# Designing a minibinder against a bacterial 4-fold beta flower domain-containing protein

Target sequence: MSETTLYDRKGRPVAYVVEDGAIHLWTGQAVCYIESDRLYGWNGRHLGWFKDGVLYDGRGLRVGFTRAKCPSATYAEPAKYAKYARYAKYARYAAHAQRPLSTSSSDQDLKDFLQSGKS

Starting binder sequence: SKKFIEKLKKQLLKILEEYRKAFEKVEGGKEYLKTVDSMKEKVKKAKSVKEAEYWADKIDDLSLVLVELMKQ

Predicted complex (target, then binder):
């Protein structure tokens, strides 16, 4: 059972993706989920895209990375704690129009970006 | 629910205890012990899901501090 760590551009481990596409913080909270190549908040709002190991924000800018794609040396991951969610994730809303995906970095912090999709 | 809040608070206190031990051992970590202890008290006093989630977010911030210190 593989779980994939998501790193910010500085190589810091921020969250991880489980087999069914849910994204959790290290304290266990579910914040987002991936369906196909789209990233949704736990609240169902379309936040961006996940393609080829790279997370893109709503403007198509790079905001997060798997280890293989991270532009910086990655730090060791912290311990994972029991997963929880206050509610079952909401049904996804309509995705925003596909934007060109850029090689440019987002100015958003990955943790803040992912947390914008909870609640 | 009240059961969910108490379960979450118990988990957060466990995490803070483990982080406290890690901060005690890492170079530069002792300056965070008062912060950890303050967070433990705030988690104990939390009465709502919103309050408990606020402290979960702050504990996730601490995980990044610990990661940075342990790299050194």
């Amino acid at each position: 059972m593989s779980e994939t760590t998501l790193y910010d551009r500085k190589g810091r481990p921020v969250a991880y993706v489980v087999e069914d596409g849910a994204i959790h913080l290290w304290t266990g909270q579910a914040v987002c989920y991936i369906e196909s190549d789209r990233l949704y908040g736990w609240n169902g709002r379309h936040l961006g895209w996940f393609k080829d190991g790279v997370l893109y924000d709503g403007r198509g800018l790079r905001v997060g990375f798997t280890r293989a794609k991270c532009p910086s040396a990655t730090y060791a991951e912290p311990a994972k704690y029991a997963k929880y969610a206050r509610y079952a994730k909401y049904a996804r809303y309509a995705a925003h129009a596909q934007r060109p995906l850029s090689t440019s970095s987002s100015d958003q912090d990955l943790k803040d970006f992912l947390q914008s999709g909870k609640s | 629910s009240k059961k969910f809040i108490e379960k979450l608070k118990k988990q957060l206190l466990k995490i803070l205890e483990e982080y406290r031990k890690a901060f005690e051992k890492v170079e530069g970590g002792k300056e965070y012990l008062k912060t950890v202890d303050s967070m433990k008290e705030k988690v104990k006093k939390a009465k709502s899901v919103k309050e408990a989630e606020y402290w979960a977010d702050k504990i996730d911030d601490l995980s990044l501090v610990l990661v940075e210190l342990m790299k050194q």

Every structure and outcome here is a computed prediction, not a measurement.

## The binder's first and third helices

The binder's Ile15, in helix 1, rests against target Thr27 and Tyr81, while its Val49, in helix 3, touches target Arg86. Is I15K with V49M an improvement on the starting design? No, it is predicted to be far worse, with no reliable binding geometry. A charge may be unwelcome where isoleucine covers an aromatic ring, though either mutation could be responsible.

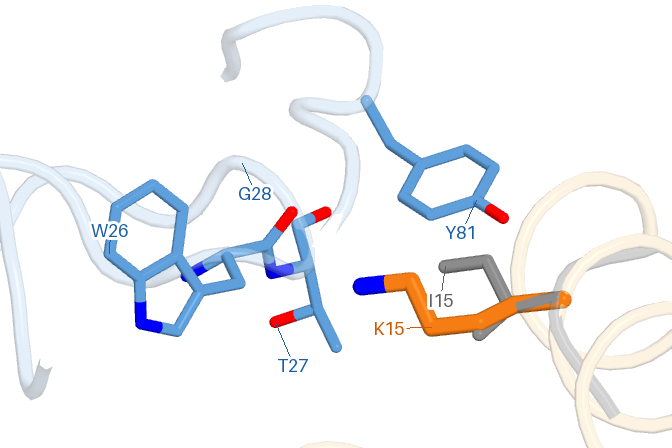
I15K is overlaid on the earlier pose near target Thr27 and Tyr81, with the old side chain gray, the new one orange and target residues blue. The close-ups each come from a single predicted structure, whose polar contacts are dashed; the text goes by what most predictions agree on, which may be fewer bonds.

Binder Phe4 lies against target Tyr84, Ala85 and Arg86. Binder Glu68 touches target Arg12 and hydrogen-bonds to Tyr75. Is F4T with E68W beneficial, detrimental or neutral? Strongly detrimental in the prediction, which leaves the binder's placement uncertain. Threonine probably covers too little surface, and tryptophan gives up a negative charge beside an arginine.

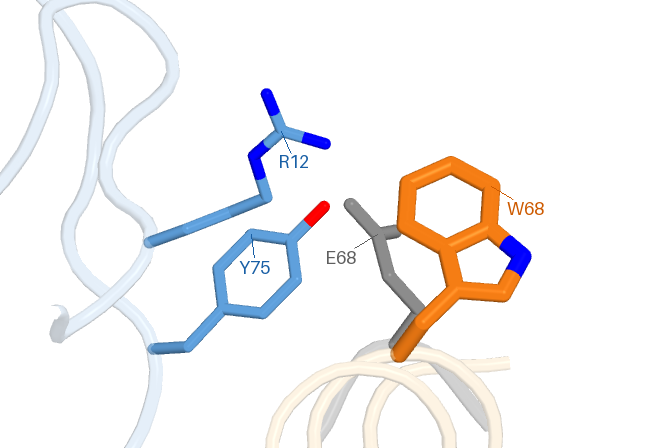
E68W is shown beside target Arg12 and Tyr75.

The next step combines I15A, A56Y, D61H and K71I. Besides Ile15, it alters binder Ala56, which grazes target Thr27 and Tyr84; Asp61, which forms a salt bridge with target Lys111; and Lys71, which leans on target Tyr75. Does the set improve binding, or is it a liability? It is a large predicted liability, and no convincing complex emerges. Lost packing, crowding and a broken charge pair are all possible causes.

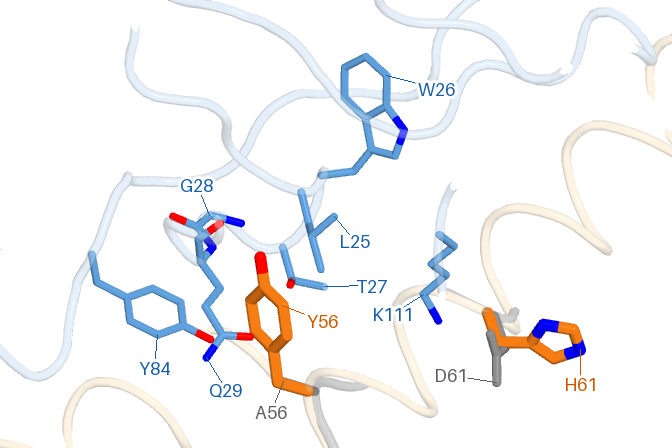
A56Y and D61H are overlaid on the earlier pose near target Thr27, Tyr84 and Lys111.

In helix 1, Gln11 hydrogen-bonds to the target backbone at Thr27 and Ala82. In helix 3, Asp57 hydrogen-bonds to target Gln115 and, through its backbone, to Lys111. What is the likely effect of Q11H with D57S? A gain in predicted binding, so both are carried forward. His11 keeps the Thr27 bond and nestles against target Tyr81, Ala82 and Tyr84, suggesting that a polar ring suits this aromatic patch. Ser57 adds a hydrogen bond to Lys111 and may share the credit. Binder Tyr19 also comes to rest on Tyr81.

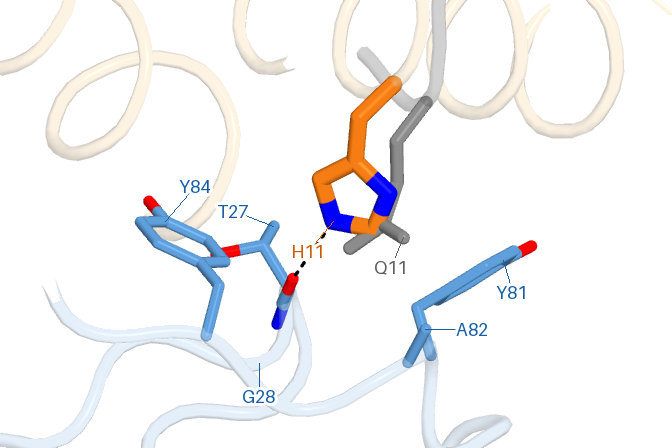
Q11H is shown among target Thr27, Tyr81, Ala82 and Tyr84.

## Around target Tyr75, Tyr84 and Lys111

Binder Leu8 contacts target Tyr84, and Lys71, in the binder's terminal loop, contacts target Tyr75. Will the target be bound less tightly after L8K and K71M? Yes, the predicted binding is far weaker than for the best design so far, and the binder has no dependable position. Lysine is plausibly a poor substitute for a nonpolar side chain against Tyr84.

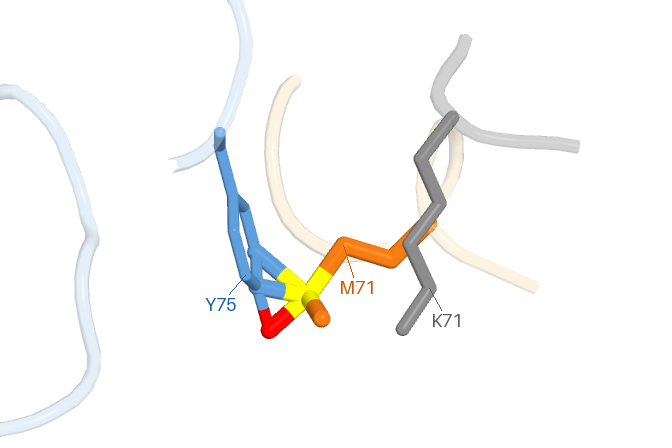
K71M is shown next to target Tyr75.

Now take K71Y at that same Tyr75 contact, together with K14N, where the binder's lysine has no lasting hold on the target. Is this an improvement? No, it is predicted to be on par, and neither mutation is kept. Tyr71 touches target Ala76 instead, perhaps exchanging one modest contact for another.

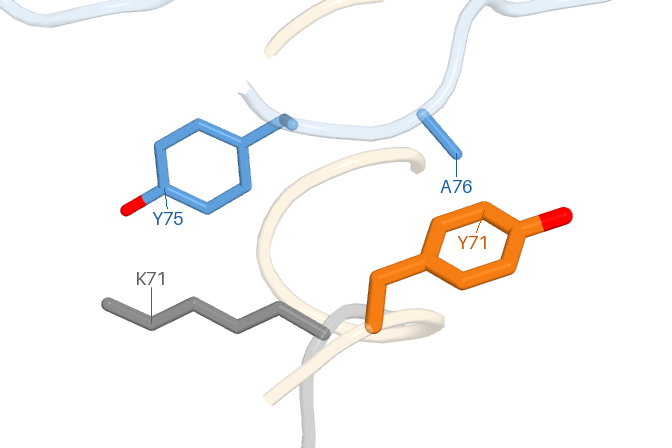
K71Y is shown with target Tyr75 and Ala76.

K71Y returns alongside E17R, D60T and S63T. Binder Glu17 makes no steady contact, and Ser63 touches target Pro78. Binder Asp60 sits against target Leu25, Thr27 and Lys111, hydrogen-bonding to Trp26 and Thr27. Is the combination beneficial, detrimental or neutral? It is predicted to be beneficial, and all four mutations are kept.

Thr60 retains only the Lys111 contact, but Thr63 reaches target Trp26 as well as Pro78, and Tyr71 spans target Tyr75 and Ala76. Binder Leu64 also settles against target Arg12 and Lys111. The added packing, including threonine's extra methyl group at 63, may outweigh the lost hydrogen bonds, though no single mutation can claim the gain.

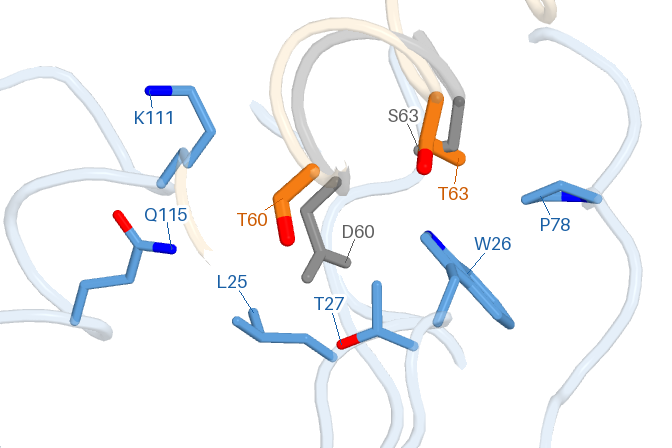
D60T and S63T are shown with target Leu25, Trp26, Thr27, Pro78 and Lys111.

Back in helix 1, Leu8 covers target Tyr84, and Ile15 covers target Thr27 and Tyr81. Do L8E and I15Q help, or are they a liability? They are a severe predicted liability, leaving no trustworthy pose. As in the earlier steps at these positions, losing a medium-sized aliphatic side chain seems costly beside the target's tyrosines.

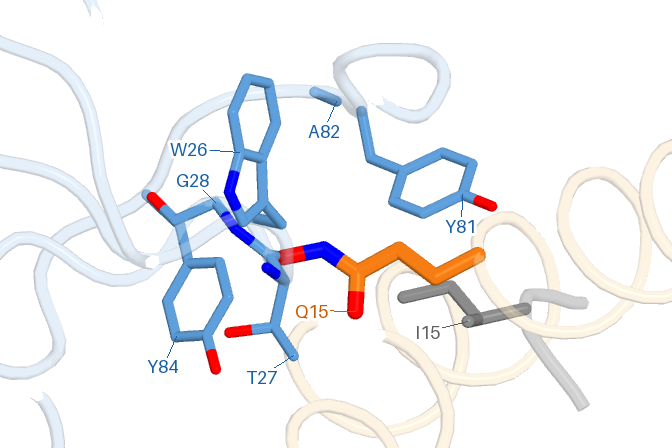
I15Q is shown near target Thr27, Tyr81 and Tyr84.

In helix 3, Asp61 pairs with the charge of target Lys111, while Leu64 lies against that lysine and target Arg12. What should we expect from D61S with L64A? A large loss in predicted binding. Ser61 still hydrogen-bonds to Lys111 but cannot form a salt bridge, and Ala64 falls out of steady contact. This basic patch probably benefits from an opposite charge, from nonpolar cover along its long side chains, or from both.

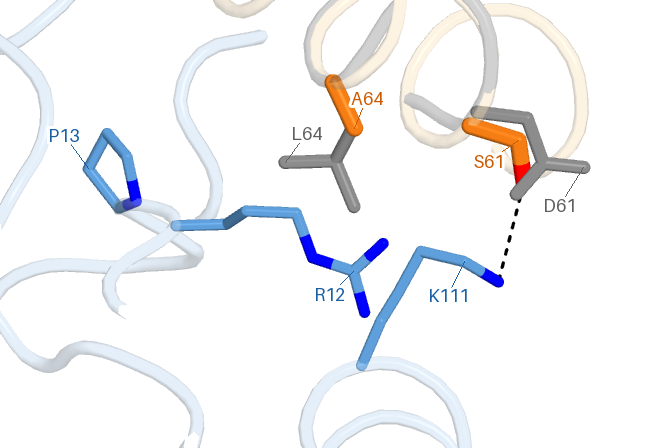
L64A and D61S are shown with target Arg12, Pro13 and Lys111.

Consider H11R, E53K, I59N and L64H together. Binder His11 sits by target Tyr81 and Tyr84, Glu53 skims target Gln29, Arg86 and Lys118, Ile59 touches target Thr27, and Leu64 meets target Arg12 and Lys111. Will the target be held less tightly? Yes, far less tightly by prediction, with no credible pose to inspect. Added positive charge near basic target residues could contribute, as could the loss of aliphatic packing.

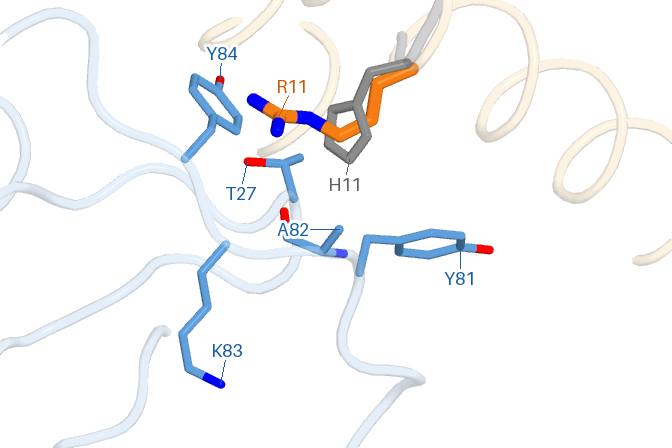
H11R is overlaid on the earlier pose near target Thr27, Tyr81 and Tyr84.

## In and around helix 3 and the terminal loop

Neither Ala22 in helix 1 nor Met70 in helix 3 keeps contact with the target. Is A22V with M70A an improvement on the best design so far? Yes, predicted binding improves, and both are carried forward. The new residues make no steady target contact either, but binder Tyr71 gains a backbone-to-backbone hydrogen bond with target Ala76 and lies against Glu77 and Pro78. The effect appears indirect, perhaps through the seating of the binder's end; the contacts do not show which mutation matters.

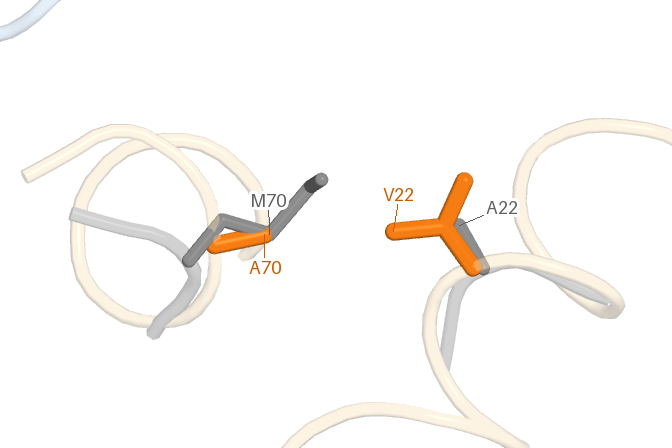
A22V and M70A are shown with no target residue close enough to draw.

Binder Glu53 only brushes target Gln29, Arg86 and Lys118, while Leu64 rests on target Arg12 and Lys111. Is E53D with L64W beneficial, detrimental or neutral? Detrimental, in the prediction. Yet Asp53 forms salt bridges with Arg86 and Lys118 and a hydrogen bond with Gln29, and Trp64 adds target Val14. The price may be paid elsewhere: binder Glu18 loses its hydrogen bond to target Tyr81, and Ser57 its bond to target Gln115. Richer local contacts need not make a better overall fit.

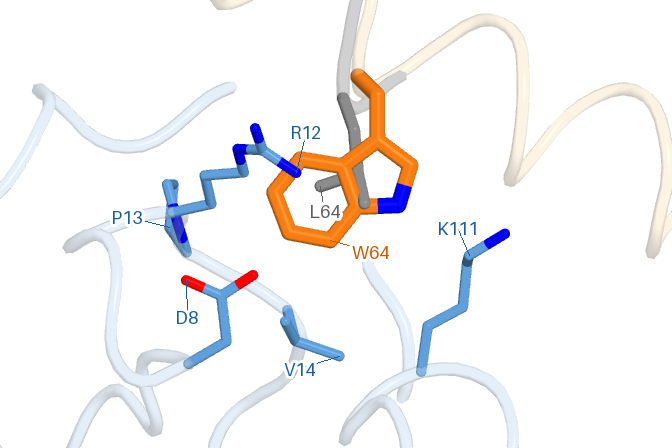
L64W is shown with target Arg12, Val14 and Lys111.

The next step brings L8Y, H11A, T63E and E68T. Binder Leu8 and His11 both touch target Tyr84, Thr63 meets target Trp26 and Pro78, and Glu68 now forms a salt bridge with target Arg12. Does this improve binding, or is it a liability? It is a major predicted liability, and the complex cannot be placed with confidence. Removing the histidine ring, putting a charge against nonpolar rings and breaking the salt bridge could each hurt.

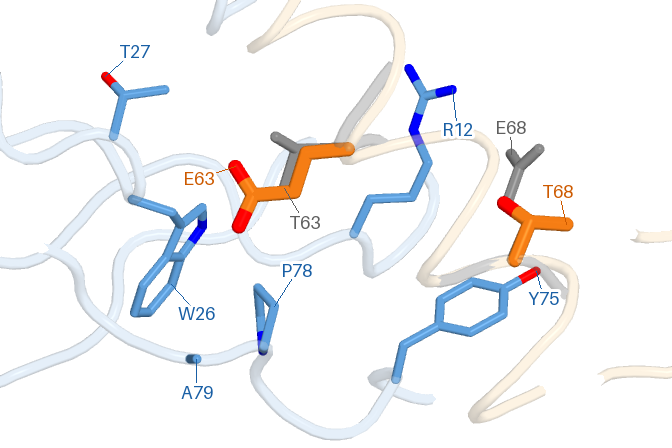
T63E and E68T are overlaid on the earlier pose near target Arg12, Trp26, Tyr75 and Pro78.

Binder Phe4 covers target Tyr84 through Arg86, and Thr60 touches target Lys111. Binder Val67 fits against target Pro13, Tyr75 and Pro78, and Glu68 pairs with target Arg12. What is the likely effect of F4D, T60Q, V67L and E68M? A large drop in modelled binding. Gln60 gains hydrogen bonds to the target backbone at Val14 and Trp26, but Asp4 disengages, Leu67 loses Tyr75 and Met68 loses Arg12. Binder Tyr71 also gives up its backbone bond. These losses apparently outweigh the new bonds.

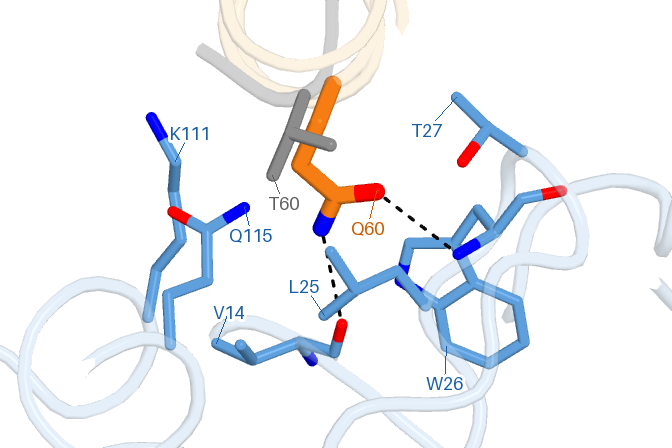
T60Q is shown among target Val14, Leu25, Trp26 and Lys111.

Binder Leu64 lies on target Arg12 and Lys111, and Tyr71 runs along target Ala76 through Pro78. Will binding be looser after L64A and Y71E? Yes, it is predicted to be much looser, with no reliable arrangement of the partners. Both steps containing L64A fare badly, which casts suspicion on the shortened side chain, although losing the tyrosine ring may matter too.

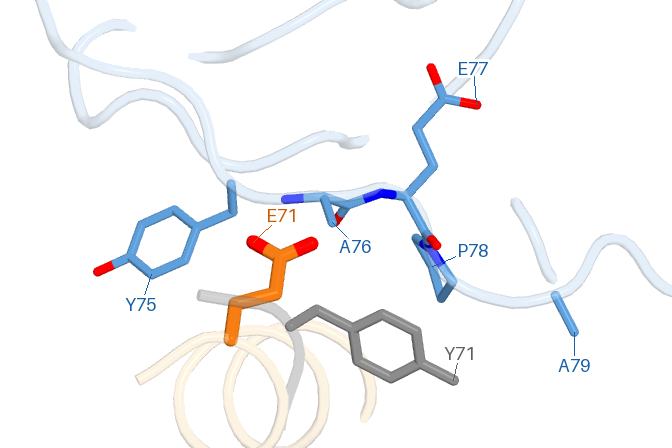
Y71E is overlaid on the earlier pose beside target Ala76, Glu77 and Pro78.

Binder Phe4 and His11 both contact target Tyr84, while binder Thr60 and Leu64 share target Lys111. Is the variant with F4E, H11V, T60L and L64F an improvement? No, it is a large predicted setback. Leu60 adds target Leu25 and Phe64 adds target Val14, but Glu4 and Val11 scarcely reach the target. Binder Glu18 loses its hydrogen bond to target Tyr81, and Tyr19 its packing there. Extra bulk on helix 3 seems unable to make up for a loosened helix 1.

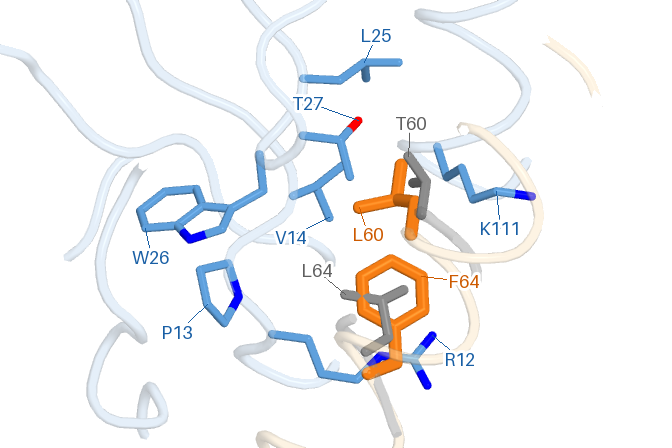
T60L and L64F are shown with target Arg12, Val14, Leu25 and Lys111.

## The whole interface

The best design overall carries Q11H, E17R, A22V, D57S, D60T, S63T, M70A and K71Y. It has a confidently modelled interface and is predicted to bind far better than the start.

Final sequence: SKKFIEKLKKHLLKILREYRKVFEKVEGGKEYLKTVDSMKEKVKKAKSVKEAEYWASKITDLTLVLVELAYQ

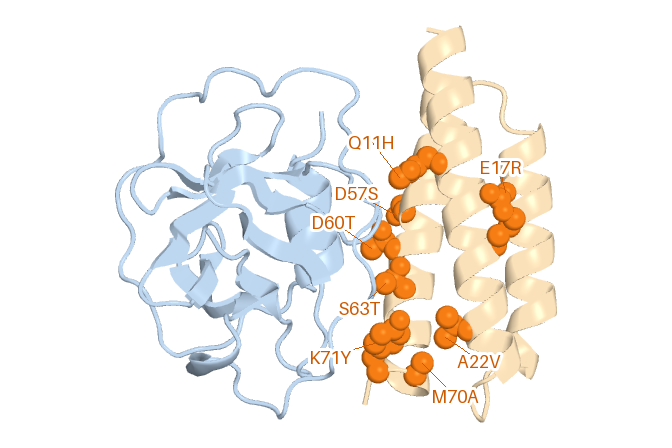
The final complex shows the target in pale blue and the binder in pale orange, with side chains that differ from the start as orange spheres.

What, then, does this target want? Every step changes several residues, so preferences at single positions are inferences. On helix 1, the predictions favor an aromatic Phe4, aliphatic Leu8 and Ile15, and a hydrogen-bonding ring at His11, together covering target Thr27 and the loop from Tyr81 to Arg86. Binder Glu18 and Tyr19 complete the hold on Tyr81.

On helix 3, they favor compact polar residues at 57, 60 and 63, moderate nonpolar ones at Leu64 and Val67, and acids at 61 and 68 facing target Lys111 and Arg12, respectively. Beyond the helix, they favor Tyr71 along target Ala76 through Pro78, in the company of binder Val22 and Ala70.

The predictions argue against charged or small residues at binder positions 4, 8 and 15, against removing the ring at 11 or the acids at 61 and 68, and against shrinking or enlarging Leu64. They favor keeping both helices seated over gaining contacts at one spot at the expense of another.